Substitutions in a nanobody against a HalX domain-containing protein

The target is a HalX domain-containing protein, with this sequence: MCLVTAMSTDTEPAGVVEDESFFRTLVEKLLGLSSFGDQSRQFFAISRKIATLESEKRASELEDNDTYRQLVARREELDTDLDDAVGGMDDDDLEAAFRDL

The starting nanobody, numbered sequentially along its chain, is: EVQLVESGGGLVRAGGSLRLSCAASLRTDDVRILAMGWFRQDPGKEREFVAAIRLRDGRTSYPDSVKGRFTISKDNARNAVYLQMNNLKPEDTAVYYCAVLAVSAGPDGLNRYWGQGTQVTVSS

Backbone model:
């Protein structure tokens, strides 16, 4: 536990000894990455649901399954959103993501 | 999670060429690679950015020090990237590290992975 209390939400703590979480959050905010965590978790949760359906059902059953089709479409949306976030980085932002994470 | 296998380093005379390879293996389906790249490092110095490529659309980035001499390319089917290095100079001598920028299901979301590095030595 650093000597600085967790009460400093709107003020800078004394020194930069809090943890990597503060630095990572600042880098993600500066790079426009604050929603990556939520989007990636949804992408992988949906991917697991799709994999379960594919392991339990035949291809003909999947073609007629509205839930399956909706999950596949949503995964494609999330996949595109993740790629667009990286595609929206300029060269300096991309280098910083590699260097500072 | 992500294992990086690098190859292609070695000793070459100035003016020569080398091609580095880096293949990423996903041990789980909980990781999605968004970009790959190369950094290099001399002993006692900070790592220097060399090249990056966005895997979806293939856009590349290079610093001025290698622009026109180095080319990064991708093979999406293999999660692999290559660095073609032409007209090598003694200043290019370094350990070259492959890097991956990926998202995962973990609490941080966005993560970076490094290879073990491969030595490139350019003799005068």
């Amino acid at each position: 536990m650093c000597l600085v209390t967790a009460m400093s939400t709107d003020t800078e703590p004394a020194g930069v000894v809090e943890d990597e979480s503060f630095f990572r959050t600042l880098v993600e905010k500066l790079l426009g990455l604050s929603s990556f965590g939520d989007q990636s978790r949804q992408f992988f949760a949906i991917s697991r649901k799709i994999a379960t359906l594919e392991s339990e059902k035949r291809a003909s059953e999947l073609e007629d399954n509205d839930t399956y089709r909706q999950l596949v479409a949503r995964r494609e949306e999330l996949d595109t959103d993740l790629d667009d976030a990286v595609g929206g980085m300029d060269d300096d932002d991309l280098e910083a993501a590699f260097r500072d994470l | 999670e992500v294992q990086l296998v690098e190859s292609g380093g070695g000793l070459v005379r100035a003016g020569g060429s080398l091609r580095l390879s880096c293949a990423a293996s996903l041990r789980t389906d909980d990781v999605r690679i968004l970009a790959m790249g190369w950094f290099r490092q001399d002993p006692g110095k900070e790592r220097e950015f060399v090249a990056a490529i966005r895997l979806r659309d293939g856009r590349t980035s290079y610093p001025d020090s290698v622009k026109g001499r180095f080319t990064i390319s991708k093979d999406n089917a293999r999660n692999a990237v290559y660095l073609q290095m032409n007209n090598l100079k003694p200043e290019d001598t370094a350990v070259y590290y492959c890097a991956v920028l990926a998202v995962s299901a973990g609490p941080d979301g966005l993560n970076r992975y490094w290879g073990q590095g491969t030595q490139v030595t350019v003799s005068s």

All structures and binding outcomes here are computational predictions, and none comes from an experiment.

1. The first mutant has isoleucine in place of Leu34 in CDR1 and phenylalanine in place of Arg112 in CDR3. It is expected to reduce affinity sharply, so the starting design remains the baseline. Leu34 normally rests against the target's Phe36, Leu82 and Val86, while Arg112 hydrogen-bonds to the target backbone at Phe98, Arg99 and Leu101. A phenyl ring cannot make those bonds, but the mutant has no reliable pose to test that explanation.

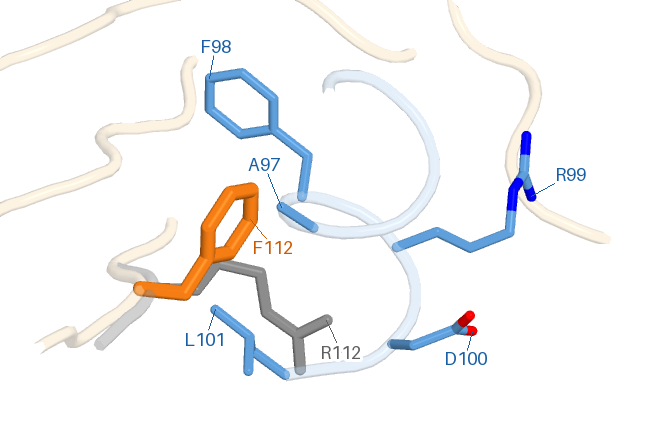
Phenylalanine in place of Arg112, overlaid on the earlier pose near target Ala97 to Leu101, with the old side chain gray, the new one orange and the target blue. Dashes in these pictures mark polar contacts in a single prediction; the text follows the consensus of the predictions, so the two can differ.

2. Next come proline in place of Val103 and phenylalanine in place of Leu110, both in CDR3. The calculation favors this pair, which becomes the baseline. Pro103 keeps valine's contact with target Leu82 but gives up Phe36 and Ser40. Phe110 stays on target Phe36 and trades Leu101 for Met89 and Ala97, nonpolar neighbors that plausibly suit a broad ring. The backbones of binder Gly106 and Gly109 also gain hydrogen bonds to target Arg41 and Ser40, respectively.

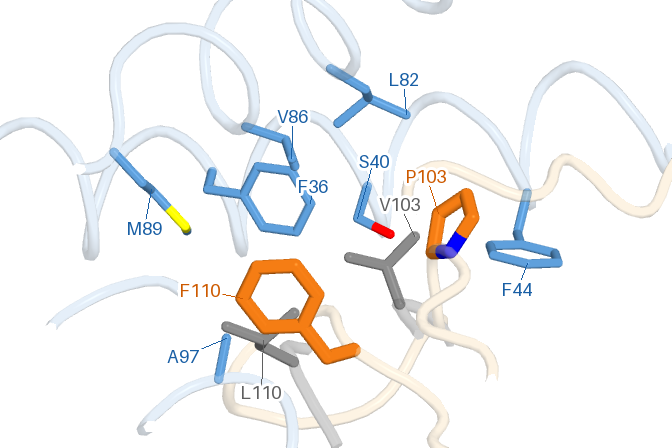
Phenylalanine in place of Leu110 and proline in place of Val103, with target Phe36, Leu82, Met89 and Ala97.

3. Tyrosine in place of Val100, with glutamine in place of Arg112, is predicted to be very damaging, and neither is kept. Binder position 100 only grazes target Phe98 with either side chain. Arg112 lies against that ring and hydrogen-bonds to the backbone of target Ala97, whereas the shorter, neutral glutamine merely brushes this stretch. That loss is the likelier cause.

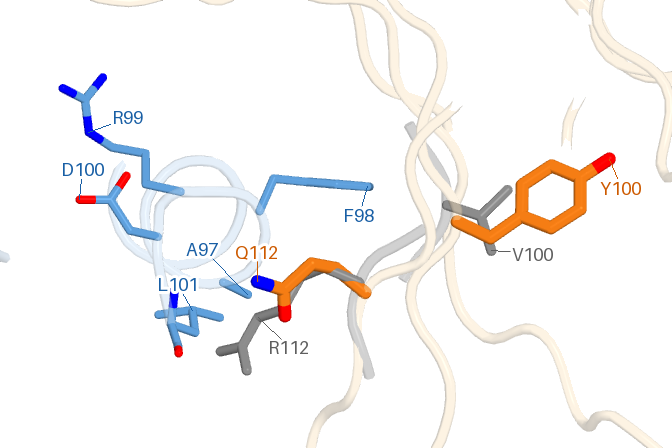
Glutamine in place of Arg112 and tyrosine in place of Val100, beside target Ala97 to Leu101.

4. Here we have asparagine in place of Ser61 in CDR2 and valine in place of Ser104 in CDR3. The mutant is predicted to bind far worse, and the baseline stands. Ser61 hydrogen-bonds to target Asp91, and the backbone of Ser104 to target Ser40. Both replacements are bulkier and may crowd these sites, though no dependable structure emerges to show it.

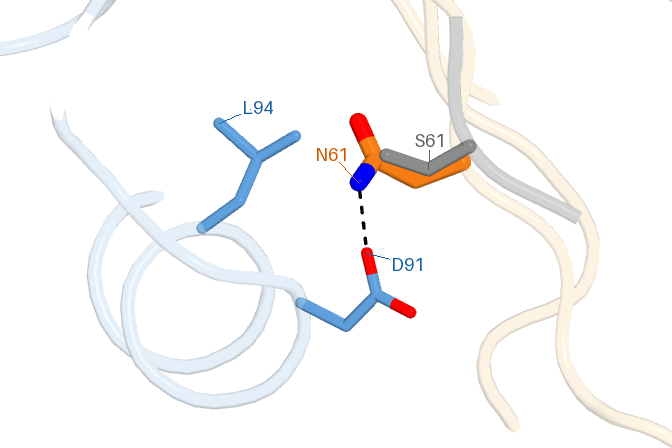
Asparagine in place of Ser61, near target Asp91 and Leu94.

5. Arginine in place of Pro103 and phenylalanine in place of Gly106 are disfavored by the calculation and set aside. Arg103 retains target Leu82 and adds Phe36. Phe106, however, finds no stable partner, and the glycine's backbone bond to target Arg41 disappears, as does the bond from binder Gly109 to target Ser40. The larger side chains may be disturbing the shape of CDR3.

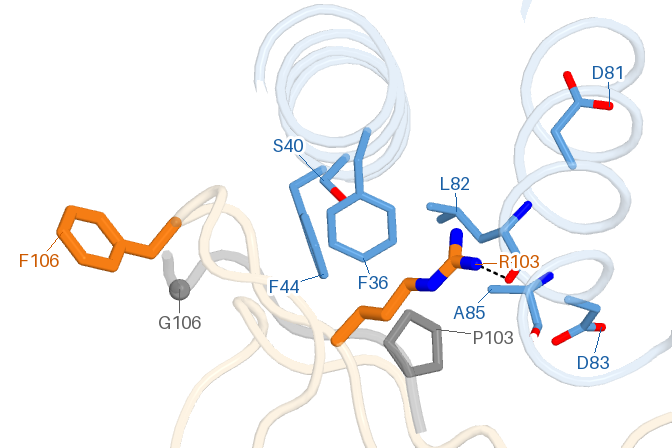
Arginine in place of Pro103 and phenylalanine in place of Gly106, with target Phe36, Ser40, Phe44 and Leu82.

6. Now take asparagine in place of Arg56 in CDR2 and lysine in place of Leu101 in CDR3. A large drop in affinity is expected, so we keep the baseline. Arg56 lies against target Asp83 and forms a salt bridge with Asp84, while the binder's Leu101 covers target Ala97 and Phe98. The mutant cannot be placed with confidence, but removing a charge from an acidic patch and adding one to a nonpolar patch could each be costly.

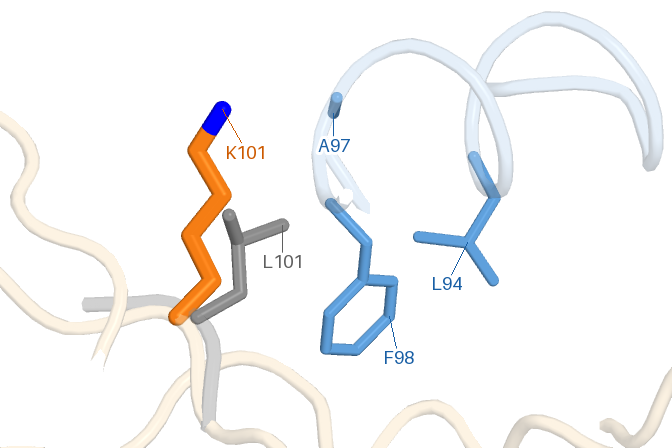
Lysine in place of binder Leu101, overlaid on the earlier pose beside target Leu94, Ala97 and Phe98.

7. This mutant carries leucine in place of Arg54 in CDR2 and threonine in place of Leu101. It is strongly disfavored by the calculation and is dropped. Arg54 touches target Val86 and Leu94 and hydrogen-bonds to the backbone at Val86 and Met89. Leucine cannot supply those bonds, and threonine offers target Phe98 less nonpolar surface. These remain inferences, since the pose is uncertain.

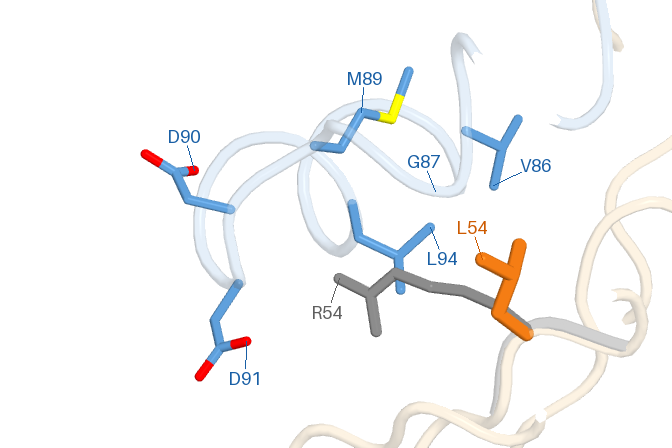
Leucine in place of Arg54, overlaid on the earlier pose near target Val86, Met89, Asp91 and Leu94.

8. With lysine in place of Ala52 in CDR2 and leucine in place of Ser104, predicted binding is much worse, and the baseline is unchanged. Ala52 sits against target Leu94, where a long, charged side chain may not fit. Position 104 again receives a larger hydrophobic residue where its backbone meets target Ser40. No convincing complex is found, so we cannot separate the effects.

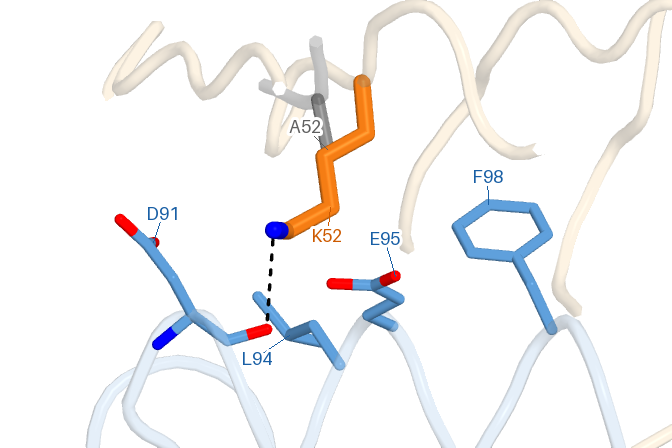
Lysine in place of Ala52, among target Asp91, Leu94, Glu95 and Phe98.

9. Alanine in place of Gly109 and leucine in place of Arg112, both in CDR3, are expected to reduce affinity greatly and are not retained. Gly109 bonds through its backbone to target Ser40, perhaps in a conformation that needs glycine. Leucine might still lie on target Phe98, but its side chain cannot reproduce arginine's bond to the Ala97 backbone. The mutant's pose is too doubtful to confirm either idea.

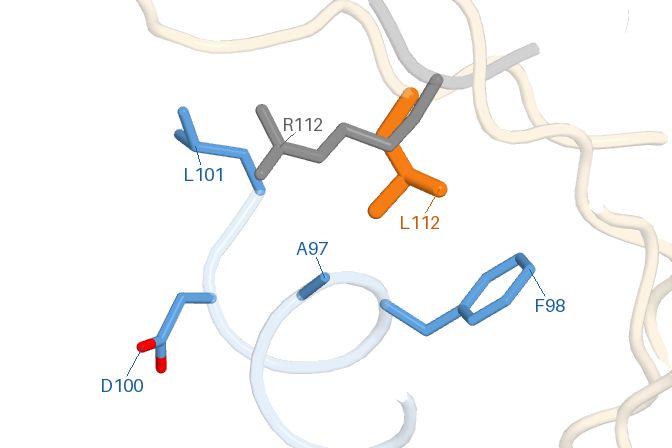
Leucine in place of Arg112, near target Ala97, Phe98, Asp100 and Leu101.

10. We turn to lysine in place of Arg32 in CDR1 and glycine in place of Ser61. Together they are predicted to be advantageous, and they form the new baseline. Lys32 preserves the salt bridges to target Asp79 and Asp83 and also settles against Phe43 and Asp79. Gly61 gives up serine's hydrogen bond to target Asp91, but binder Arg54 gains a salt bridge to that aspartate while losing its bond to the Val86 backbone. Either substitution could account for the gain.

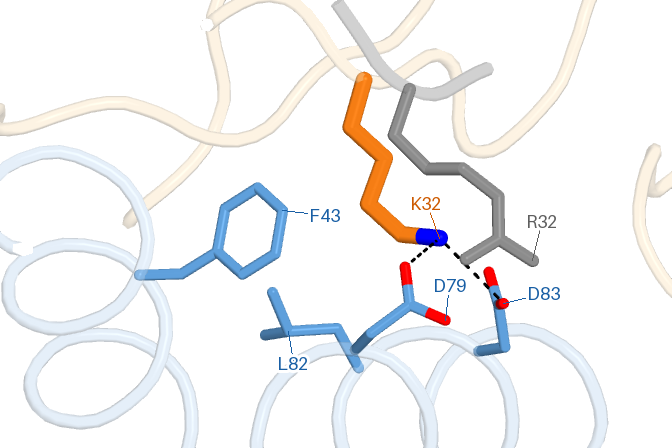
Lysine in place of Arg32, with target Phe43, Asp79, Leu82 and Asp83.

11. Methionine in place of Leu101 and lysine in place of Arg112 are predicted to bind far worse, leaving the baseline as it is. Met101 keeps target Phe98 but loses Ala97. Lys112 also keeps Phe98, yet lacks the hydrogen bonds that arginine now makes to the target backbone at Ala97 and Asp100. Although both substitutions look conservative, leucine's branched shape, arginine's forked hydrogen-bonding tip, or both seem to matter.

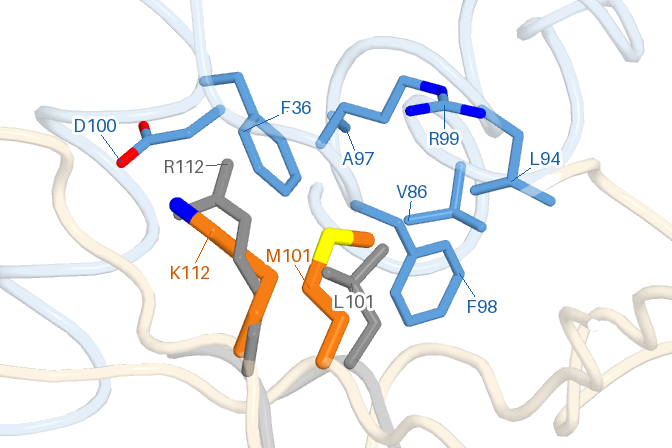
Lysine in place of Arg112 and methionine in place of binder Leu101, with target Leu94, Ala97, Phe98 and Asp100.

12. Threonine in place of Gly61, with alanine in place of Ser104, is predicted to be tolerated, with about the same affinity, so the baseline is retained. Thr61 restores a hydrogen bond to target Asp91 without a net benefit. Ala104 keeps the backbone bond to target Ser40. Given the earlier valine and leucine mutants, small size may matter more at 104 than the hydroxyl does.

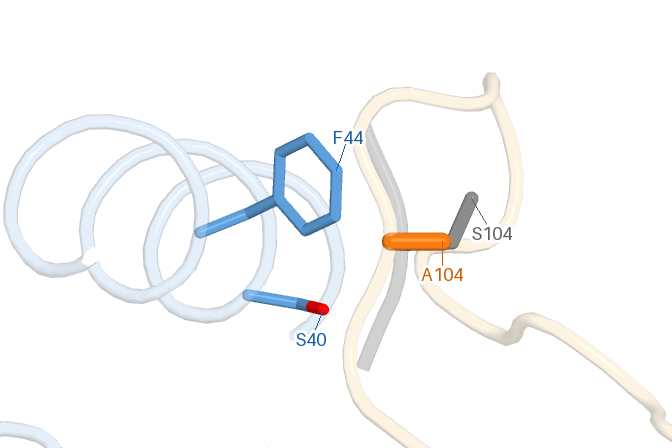
Alanine in place of Ser104, near target Ser40 and Phe44.

13. Arginine in place of Lys32, together with glutamate in place of Arg112, is heavily disfavored by the calculation and is discarded. There is no trustworthy pose, but arginine at 32 has already paired with target Asp79 and Asp83 in earlier baselines. Suspicion therefore falls on Glu112, which would bring a negative charge up to target Asp100 and the backbone carbonyls nearby.

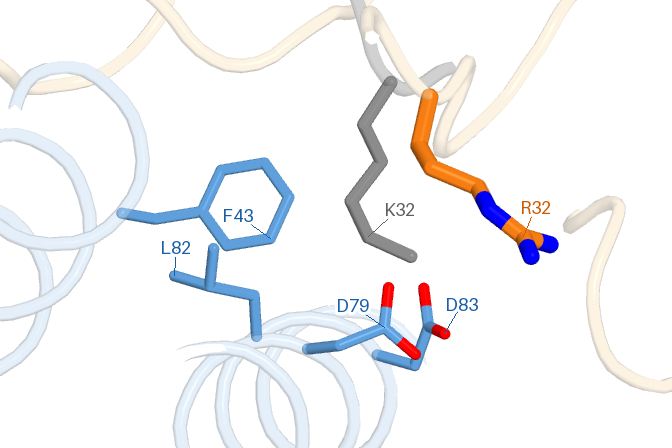
Arginine in place of Lys32, overlaid on the earlier pose with target Phe43, Asp79, Leu82 and Asp83.

14. The next substitutions are proline in place of Leu34 and serine in place of Gly106. We expect a steep loss of affinity, and neither goes forward. Leu34 covers target Leu82 and Val86, and the Gly106 backbone bonds to target Arg41. Like isoleucine earlier, proline may fit that nonpolar surface poorly, and serine may restrict CDR3. The modelled complex is too uncertain to decide.

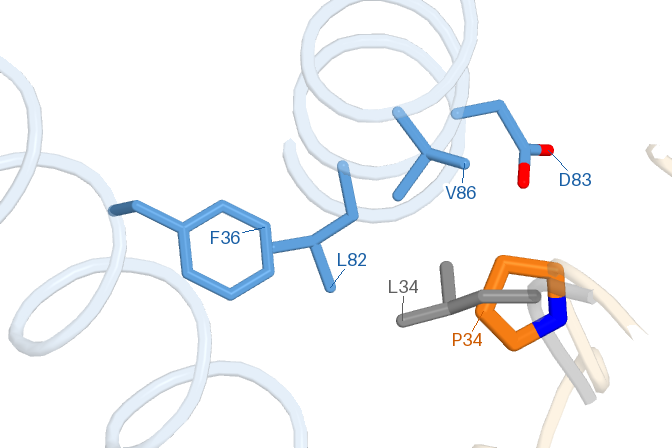
Proline in place of Leu34, overlaid on the earlier pose near target Phe36, Leu82, Asp83 and Val86.

15. Valine in place of Pro103 and tyrosine in place of Pro107 are expected to enhance affinity, and this mutant becomes the baseline. Position 103 shifts from target Phe43 and Leu82 onto Phe36 and Phe44. Tyr107 only skims target Ser40, and the backbone bonds from binder positions 104, 106 and 107 are lost. Meanwhile binder Asp108 meets target Gly37 and no longer sits close to the like-charged Asp100. A repositioned CDR3 may explain the gain better than any contact made by tyrosine.

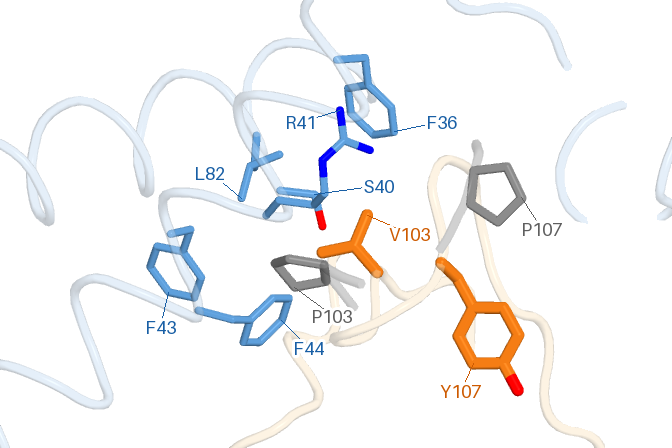
Valine in place of Pro103 and tyrosine in place of Pro107, with target Phe36, Ser40, Arg41, Phe43 and Phe44.

16. Proline in place of Val103, now with threonine in place of Asn111 in CDR3, is predicted to bind worse and is not adopted. Neither residue at 111 holds a steady contact with the target. Pro103 exchanges target Phe36 and Phe44 for Leu82. The loop's backbone bonds to target Ser40 and Arg41 return, but binder Asp108 loses its salt bridge to Arg41. Those backbone bonds apparently do not make up for the side-chain contacts lost.

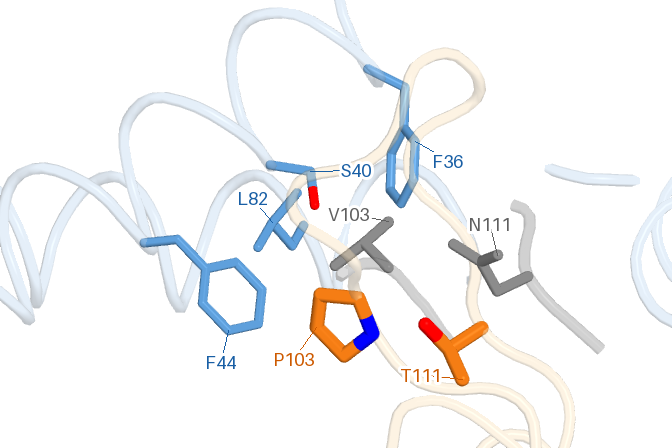
Proline in place of Val103 and threonine in place of Asn111, near target Phe36, Ser40, Phe44 and Leu82.

17. Proline in place of Val103, paired with glycine in place of Arg112, is predicted to be severely damaging, so the baseline holds. Pro103 touches target Phe44 and Leu82 but leaves Phe36. Glycine forfeits arginine's bond to the target Ala97 backbone, its contact with Phe98 and its salt bridge to Asp100. The fall is larger than in the previous mutant, which points toward position 112.

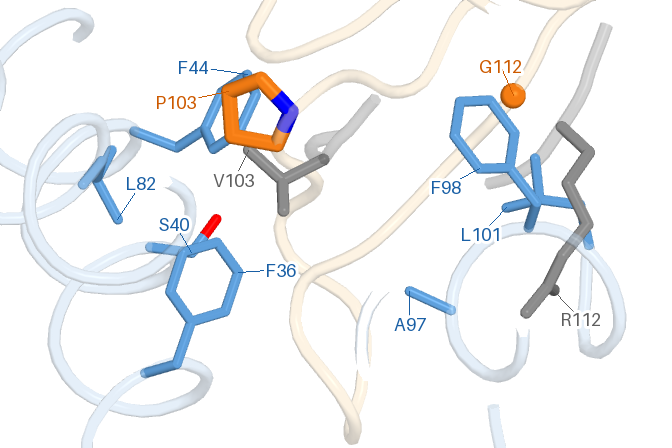
Proline in place of Val103 and glycine in place of Arg112, with target Phe36, Phe44, Leu82, Ala97 and Phe98.

18. Alanine in place of Ile33 in CDR1 and lysine in place of Arg112 are expected to reduce affinity substantially, and neither is kept. Binder position 33 hardly reaches target Asp83 before or after, though isoleucine could support its own loop. Lys112 lies along target Phe98, Arg99 and Asp100 without the bond to Ala97 or the salt bridge. Once again, positive charge alone seems insufficient.

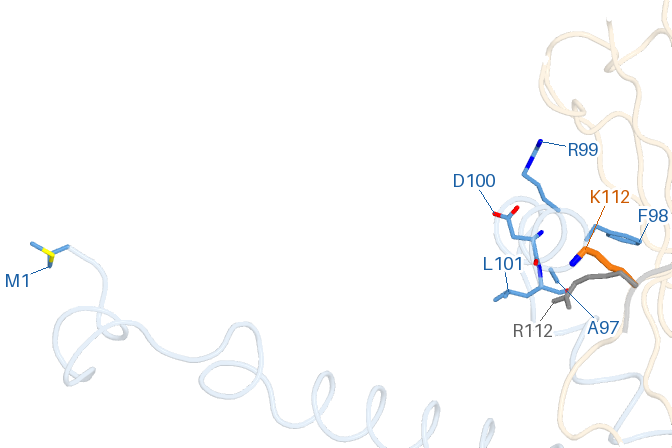
Lysine in place of Arg112, beside target Ala97 to Leu101.

The best design overall is mutant 15, which is predicted to bind far better than the starting nanobody and has a confidently modelled interface. It carries lysine in place of Arg32, glycine in place of Ser61, tyrosine in place of Pro107 and phenylalanine in place of Leu110, with position 103 back at its original valine.

Its sequence is: EVQLVESGGGLVRAGGSLRLSCAASLRTDDVKILAMGWFRQDPGKEREFVAAIRLRDGRTGYPDSVKGRFTISKDNARNAVYLQMNNLKPEDTAVYYCAVLAVSAGYDGFNRYWGQGTQVTVSS

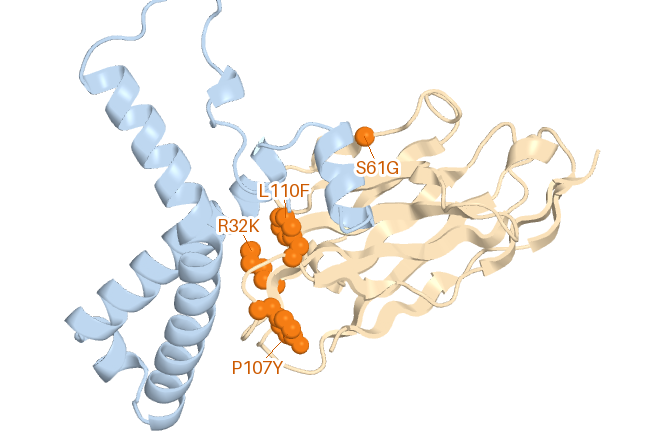
The whole final complex, with the target pale blue, the binder pale orange and the side chains that differ from the start as orange spheres.

So what does this target want from a binder? Because substitutions came in pairs, the preferences at individual positions are inferences. The predictions favor nonpolar side chains over the target's hydrophobic surface: Leu34 on target Leu82 and Val86, Leu101 on Ala97 and Phe98, Val103 on Phe36 and Phe44, and Phe110 across Phe36, Val86, Met89 and Ala97. Binder Ala35, Phe39 and Ala99, which were never varied, also surround target Phe98.

Around that surface, the predictions favor complementary charges. Binder Lys32 and Arg56 meet target Asp79 and Asp83, Arg54 meets Asp91, and Asp108 meets Arg41. The most consistent preference is for arginine at 112, where it bonds to the target backbone, lies on Phe98 and pairs with Asp100. Every mutant that replaces it, even with lysine, is predicted to bind far worse.

Finally, the predictions favor small residues at binder positions 52, 61 and 104, and glycine at 106 and 109. They argue against adding bulk at those sites, removing the arginines at 54, 56 or 112, or exchanging the leucines at 34 and 101, even for close chemical relatives.